The target is a putative pterin-4-alpha-carbinolamine dehydratase. Its site combines an exposed β-strand edge with the face of a neighboring helix, and the binder set against it is a 92-residue minibinder. Every structure and binding effect described here is a computed estimate, presumably reasonable but not measured.

Target sequence: MAKLSEPEILERMATAKGWEREGDMLIRSWQFPSFRRALEFVNQVAAVAEKYDHHPDIILSYRQVRLELSTHSDGGLTPTDFSFASEINVLPTDR

Starting binder sequence: MKKIEVVKDGVTFTLEMVDGKPILTIQDGNLLIRLIYDDNKEDKARVIAIFKKLSNAPKAKLYAELAQIDLDELLKEISDEELQEYVDILNQ

Predicted structure:
């Protein structure tokens, strides 16, 4: 997909609850009660990445998971990045 | 020496000890997976076991393998002796 214009990104950010924009990336972090729980979330993120053939950068530090989404081949944010963010937002995170 | 590095199919797998914490990094320029464990003995062993598992996987299967990791079975896939060998290298 082609990268989004600035107005299009602004509009889509309103629906990407919990995600922040940093340049050409969408970023969100989650805190978990343990490394095990954080790693279980990473398992689920990896499954979504395989399902959608779209792979975020995944940084698990201690009990925090940070995801960074971008479409490197298109040089910026695309509709796929926002669709992926929406899929991640519905994953269970209270376990 | 506090680092183990495997390069396979253009992907670099690095296991290193930084401030007493094992860090697994997997990258091919654009792809980044980093796992930094907390100060828990079992979690340290899990990061090492994940390094062994993923560094032996084809590049195309990395996220699929990560998605299939069973944390309760993971430590059974590495012997205590093999685990200690990694720890000894990383603590030199």
């Amino acid at each position: 997909m082609a990268k989004l214009s600035e107005p299009e990104i602004l509009e889509r950010m309103a629906t990407a609850k919990g995600w922040e924009r940093e340049g050409d990336m969408l970023i969100r972090s989650w805190q978990f009660p343990s490394f095990r729980r954080a790693l279980e979330f990473v398992n689920q993120v990896a499954a979504v990445a395989e399902k959608y053939d779209h792979h975020p950068d995944i940084i698990l530090s201690y009990r925090q998971v940070r995801l960074e989404l971008s479409t490197h081949s298109d040089g910026g944010l695309t509709p796929t990045d926002f669709s992926f963010a929406s899929e991640i937002n519905v994953l269970p995170t209270d376990r | 020496m506090k680092k183990i590095e495997v390069v396979k199919d253009g992907v670099t797998f690095t296991l290193e000890m930084v401030d007493g914490k094992p860090i697994l990094t997997i990258q091919d320029g654009n792809l980044l997976i980093r796992l930094i464990y907390d100060d828990n003995k079992e979690d340290k062993a899990r990061v090492i076991a994940i390094f062994k598992k993923l560094s032996n996987a084809p590049k195309a299967k990395l996220y699929a393998e990560l998605a299939q990791i069973d944390l309760d079975e993971l430590l059974k896939e590495i012997s205590d002796e093999e685990l200690q060998e990694y720890v000894d290298i990383l603590n030199q």

The target's strand runs from D57 to S61, and the helical part of the site spans F35 to E50. In the starting design, binder residues 32 to 36, in its fourth strand, pair with the target's strand through backbone hydrogen bonds, while the binder's first three helices gather around the target's helix. This design is the first lead, and each candidate is made from the current lead and compared with it.

## Candidate 1: position 67

Changing A to K at position 67 is predicted to destabilize the complex severely. The alanine, in the binder's second helix, rests against target A46 and A47, whereas the lysine variant cannot be placed reliably on the target. The helices probably approach too closely here to admit a long, charged side chain. The edit is dropped.

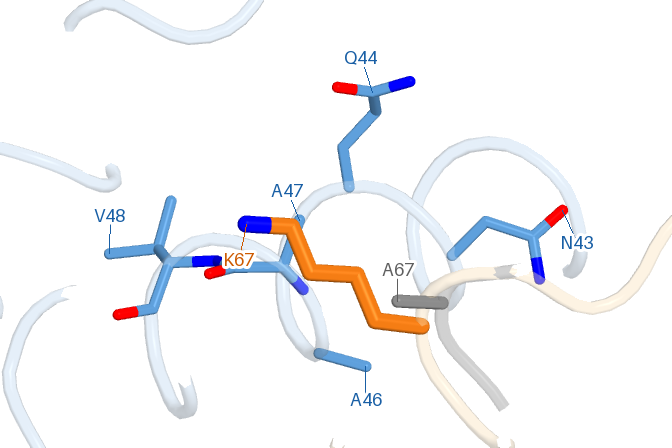
A to K at position 67, overlaid on the earlier pose, with the old side chain in gray, the new one in orange and target residues including A46 and A47 in blue. Each close-up shows one of several predicted models, with close polar atoms joined by dashes; some don't hold up in repeat predictions, and the text doesn't count them.

## Candidate 2: position 33

With I to H at position 33, the candidate scores far below the current lead and is set aside. Binder I33 lies in the pairing strand and only grazes target I58, yet histidine leaves no dependable binding pose. So slight a contact hardly explains the loss. The isoleucine may instead support the binder's own fold, a job less suited to a polar ring.

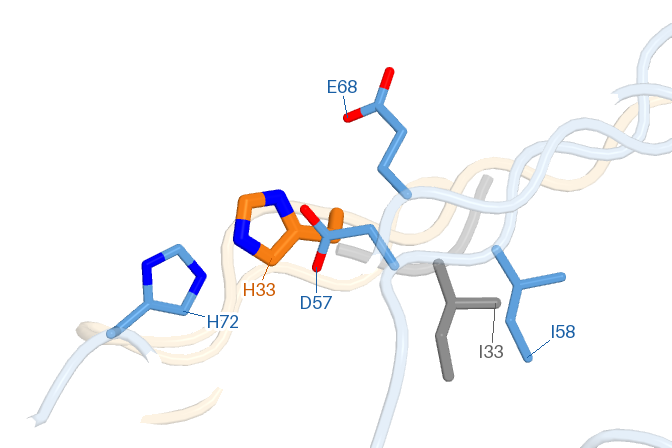
I to H at position 33, overlaid on the earlier pose, with target D57, I58, E68 and H72.

## Candidate 3: position 71

Predicted affinity falls sharply with L to D at position 71. Leucine, in the binder's third helix, lies against target R36, L39 and E40. Aspartate touches target F35 instead, and the pose shifts, separating binder D43 from target F35 and binder I50 from target L39. A short carboxylate is probably a poor neighbor for hydrophobic L39 and acidic E40. The starting design remains the current lead.

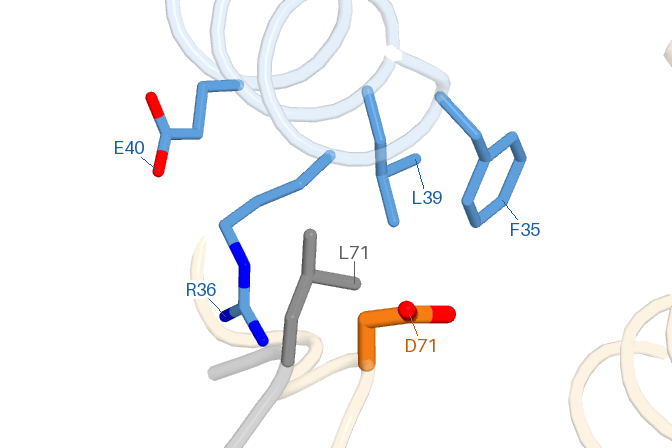
L to D at position 71, with target F35, R36, L39 and E40.

## Candidate 4: positions 46 and 68

Together, R to L at position 46 and Q to K at position 68 are predicted to stabilize the complex greatly. Binder R46, in the first helix, holds a positive charge close to target R36. Leucine removes that charge and settles against target L39. Binder E42 also gains a salt bridge to target R36, although binder Y63 and L66 give up some contacts.

Position 68 makes no consistent target contact with either side chain. Trading repulsion for hydrophobic packing at position 46 is therefore the likelier explanation, but neither edit is tested alone. Both are carried forward in the new lead.

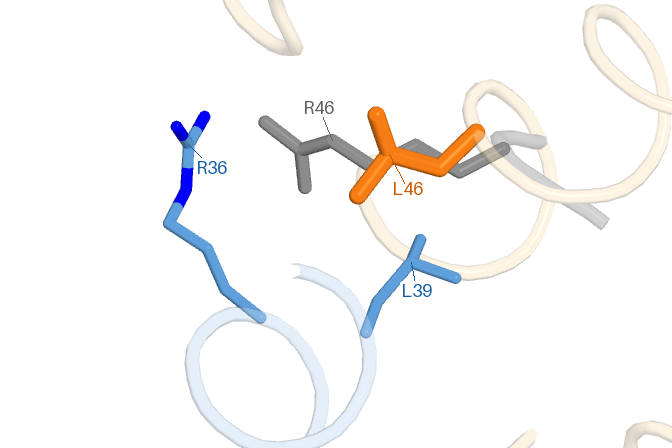
R to L at position 46, with target R36 and L39.

## Candidate 5: position 32

The candidate with L to Y at position 32 is predicted to bind worse and is not kept. In the current lead, this strand residue forms a backbone hydrogen bond with target I58. Tyrosine preserves it and adds packing against target D57 and I59, while binder L31 loses its contact with I59. The ring may displace a useful neighbor, though the contacts do not settle the cause.

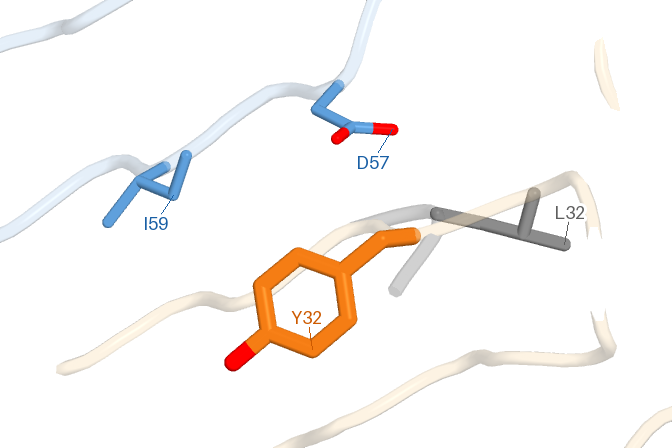
L to Y at position 32, with target D57 and I59.

## Candidate 6: positions 34 and 35

Combining R to L at position 34 with L to F at position 35 leaves predicted affinity about the same. Position 34 keeps its backbone bonds to target I58 and L60. At position 35, leucine touches target L60, and the larger phenylalanine also reaches L39 and V42. Other contacts are reshuffled, with binder L31 and I33 losing their hold on the target's strand. The wider reach brings no net benefit in this pairing, and neither edit is kept.

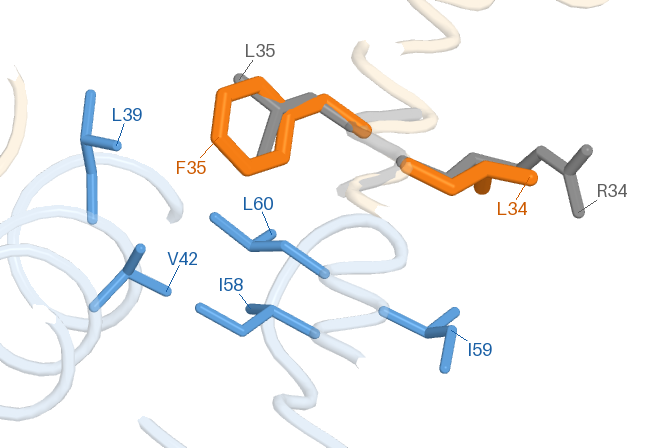
R to L at position 34 and L to F at position 35, with target L39, V42, I58, I59 and L60.

## Candidate 7: positions 36 and 64

A candidate carrying I to T at position 36 and A to L at position 64 scores below the current lead. Threonine retains the backbone bonds to target L60 and Y62 but loses isoleucine's packing against S61. Position 64, in the second helix, touches target E50 before and after. Reduced nonpolar contact along the strand is a plausible cost, but the effects of the edits cannot be separated. Both are dropped.

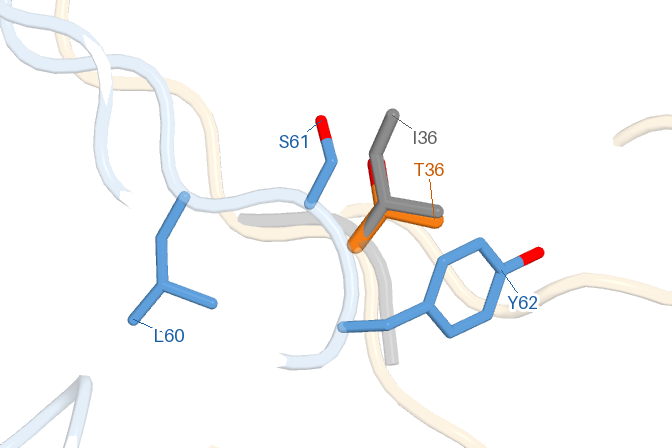
I to T at position 36, with target L60, S61 and Y62.

## Candidate 8: position 37

With Y to G at position 37, predicted affinity rises. The tyrosine, in the loop just after the pairing strand, leans on target F35. Glycine only brushes F35 and Y62 of the target, and binder L66 regains contact with target V42. Removing the ring may relieve crowding, or glycine's flexible backbone may let the loop turn more easily. The edit joins those at positions 46 and 68 in the current lead.

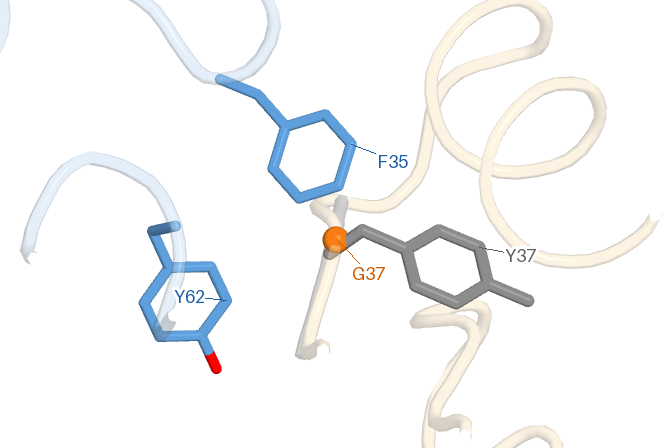
Y to G at position 37, with target F35 and Y62.

## Candidate 9: position 34

Changing R to Y at position 34 has no appreciable effect on predicted binding, so the current lead stands. Tyrosine adds contact with target I59 while the backbone bonds to I58 and L60 persist. Together with the leucine in candidate 6, this suggests that position 34 contributes mainly through its backbone.

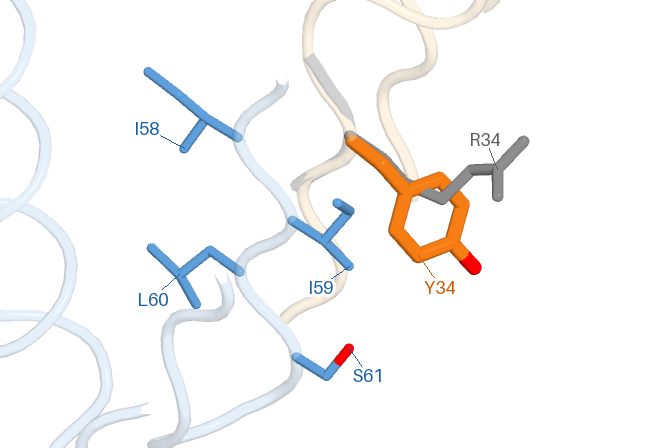
R to Y at position 34, with target I58, I59, L60 and S61.

## Candidate 10: position 43

The edit D to L at position 43 is predicted to destabilize the complex. Aspartate, in the first helix, touches target F35, and leucine reaches both F35 and Y62. However, binder K21 and I36 no longer pack against target Y62, and binder L46 loses target L39. A hydrophobic residue looks suitable between aromatic rings, but this one seems to disturb the packing around it. Aspartate stays.

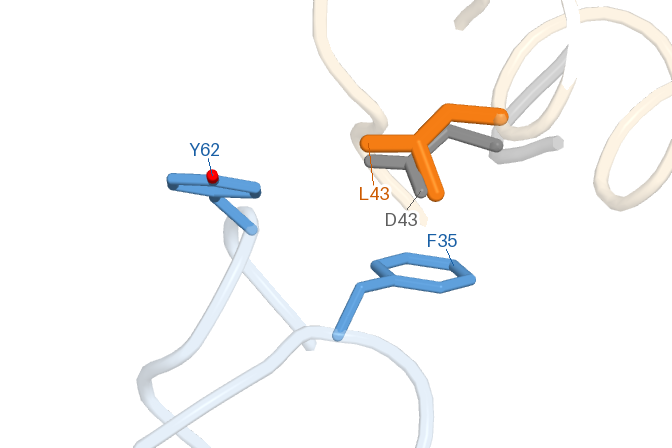
D to L at position 43, with target F35 and Y62.

## Candidate 11: position 80

With D to E at position 80, the candidate scores about level with the current lead. This position is in the binder's fourth helix, and neither side chain engages the target in any lasting way. Little change is expected from an edit that conserves charge away from the interface, and it is not kept.

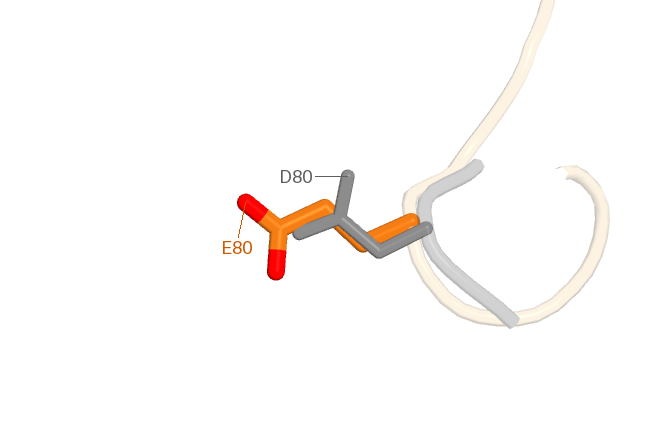
D to E at position 80, with no target residue near enough to draw.

## Candidate 12: position 42

Predicted affinity is essentially unchanged by E to K at position 42. Glutamate, in the first helix, forms a salt bridge with target R36, while lysine has no stable contact. The bridge appears to be worth little, perhaps because water competes for the charges and a flexible lysine can turn away. The current lead keeps glutamate.

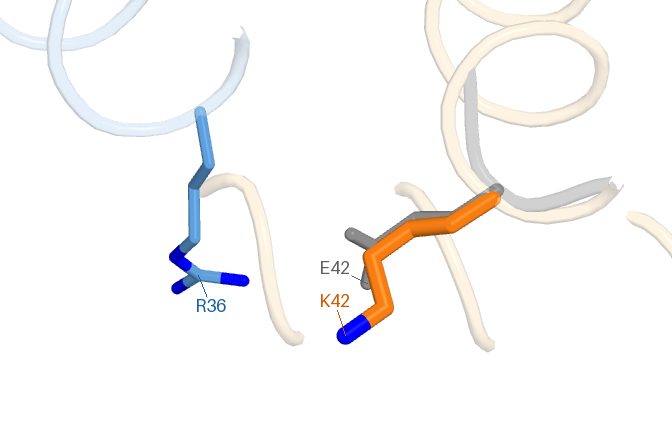
E to K at position 42, with target R36.

## Candidate 13: position 32

The candidate with L to R at position 32 is predicted to bind about as well as the current lead. Arginine keeps the backbone bond to target I58 and adds a salt bridge with target D57. The cost of desolvating and ordering the side chain may cancel that attraction. Since arginine is tolerated, size alone is unlikely to explain the earlier result with tyrosine. Leucine stays.

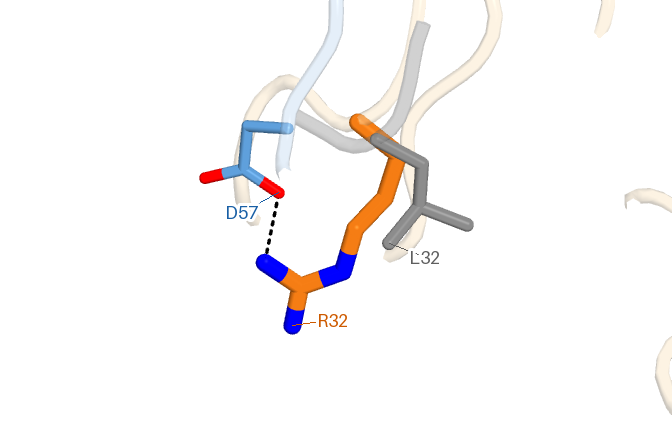
L to R at position 32, with target D57.

## Candidate 14: position 67

Predicted affinity falls with A to I at position 67. Isoleucine keeps alanine's contacts with target A46 and A47 and extends to E50. Nearby, binder A64 loses target E50 and binder L66 loses target V42, and contacts along the strand rearrange. The penalty is milder than with lysine, but both results suggest that this spot has little room for a larger side chain. The edit is dropped.

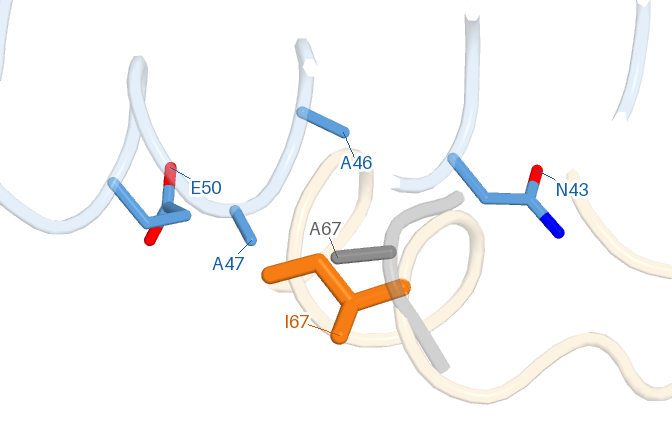
A to I at position 67, with target N43, A46, A47 and E50.

## Candidate 15: position 71

Changing L to Q at position 71 leaves the predicted stability of the complex much as it is. Like leucine, glutamine lies against target R36 and L39. It gives up target E40 but hydrogen bonds to the backbone and side chain of R36, while binder L46 loses contact with target L39.

The position thus accepts a polar residue, which suggests that aspartate's penalty comes from its charge or shorter reach. The current lead retains leucine.

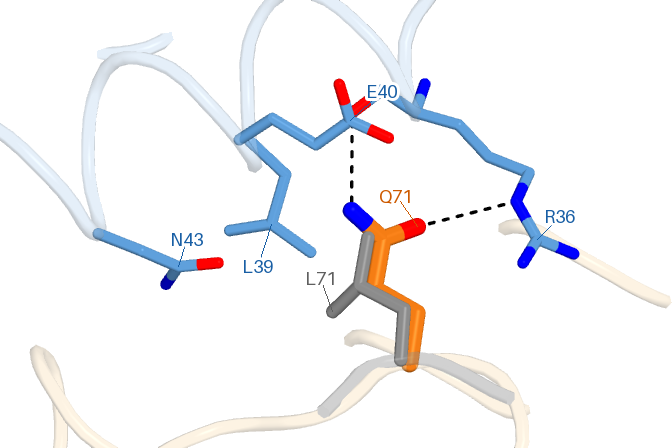
L to Q at position 71, with target R36, L39, E40 and N43.

## Candidate 16: position 62

The candidate with L to P at position 62 scores above the current lead and replaces it. Neither leucine nor proline has a persistent target contact, so the interface does not explain the gain. The position is in the second helix, just before binder Y63, which does touch the target. Proline restricts the backbone and could help position that segment, but this is conjecture.

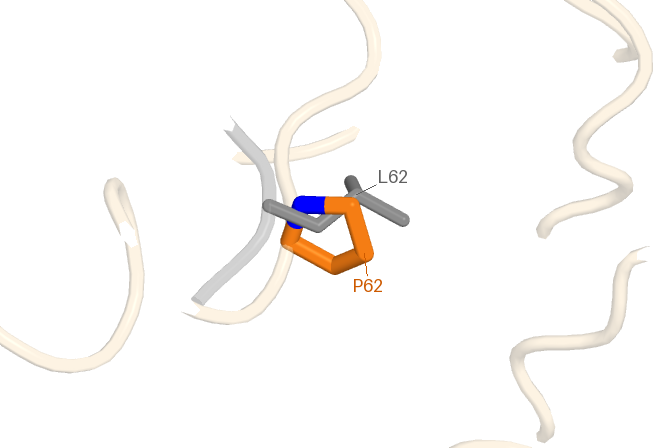
L to P at position 62, with no target residue close enough to show.

## Candidate 17: position 64

With A to I at position 64, predicted affinity holds roughly steady. Both side chains touch target E50. Farther away, binder N30 and L32 gain contacts and binder L31 moves from target I59 to H55, without a net benefit. The tolerance for isoleucine hints that position 36 is responsible for the loss in candidate 7, although leucine at position 64 is never tested alone. Alanine stays.

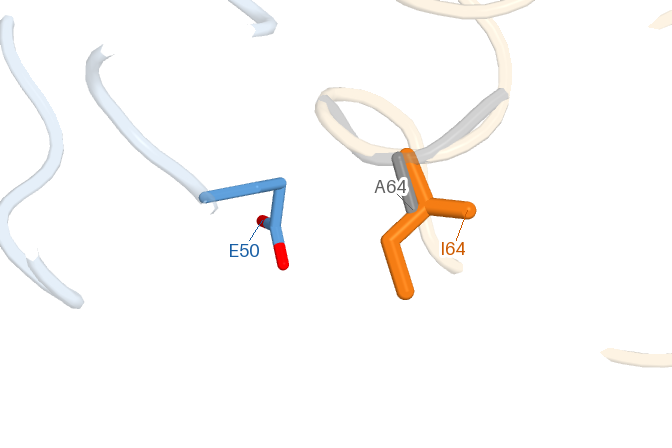
A to I at position 64, with target E50.

## The resulting design

The best design overall is candidate 16, which is predicted to bind far better than the starting design. It carries Y to G at position 37, R to L at position 46, L to P at position 62 and Q to K at position 68.

Final binder sequence: MKKIEVVKDGVTFTLEMVDGKPILTIQDGNLLIRLIGDDNKEDKALVIAIFKKLSNAPKAKPYAELAKIDLDELLKEISDEELQEYVDILNQ

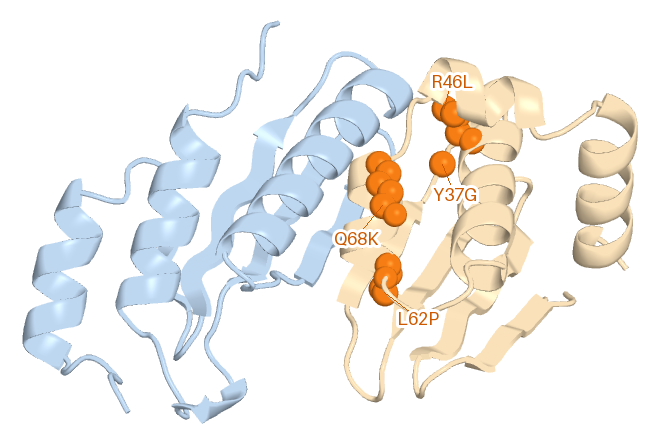
The whole final complex, with the target in pale blue, the binder in pale orange and the side chains that differ from the start as orange spheres.

## What this target wants from a binder

The predictions favor a binder strand whose backbone, at positions 32, 34 and 36, pairs with target I58, L60 and Y62. Along it, they favor isoleucine at 33, a hydrophobic residue at 35 and, less certainly, isoleucine at 36. Position 34 accepts varied side chains, and position 32 takes leucine or arginine.

Against the target's helix, they favor a small residue at binder position 67, facing target A46 and A47, and uncharged side chains around target L39. These are leucine or glutamine at 71 and probably leucine at 46, whose evidence comes from a paired edit. Binder V47, I50, Y63 and D72 also sit in the modelled interface, but no candidate varies them. Glycine at 37 and proline at 62 are favored despite little or no target contact, whereas the salt bridges available at 32 and 42 make little predicted difference.

The predictions weigh most heavily against lysine at 67, histidine at 33 and aspartate at 71, and arginine at 46 is suspect because it lies so close to target R36. They also disfavor tyrosine at 32, leucine at 43 and isoleucine at 67, each of which touches more of the target while other binder residues lose their contacts.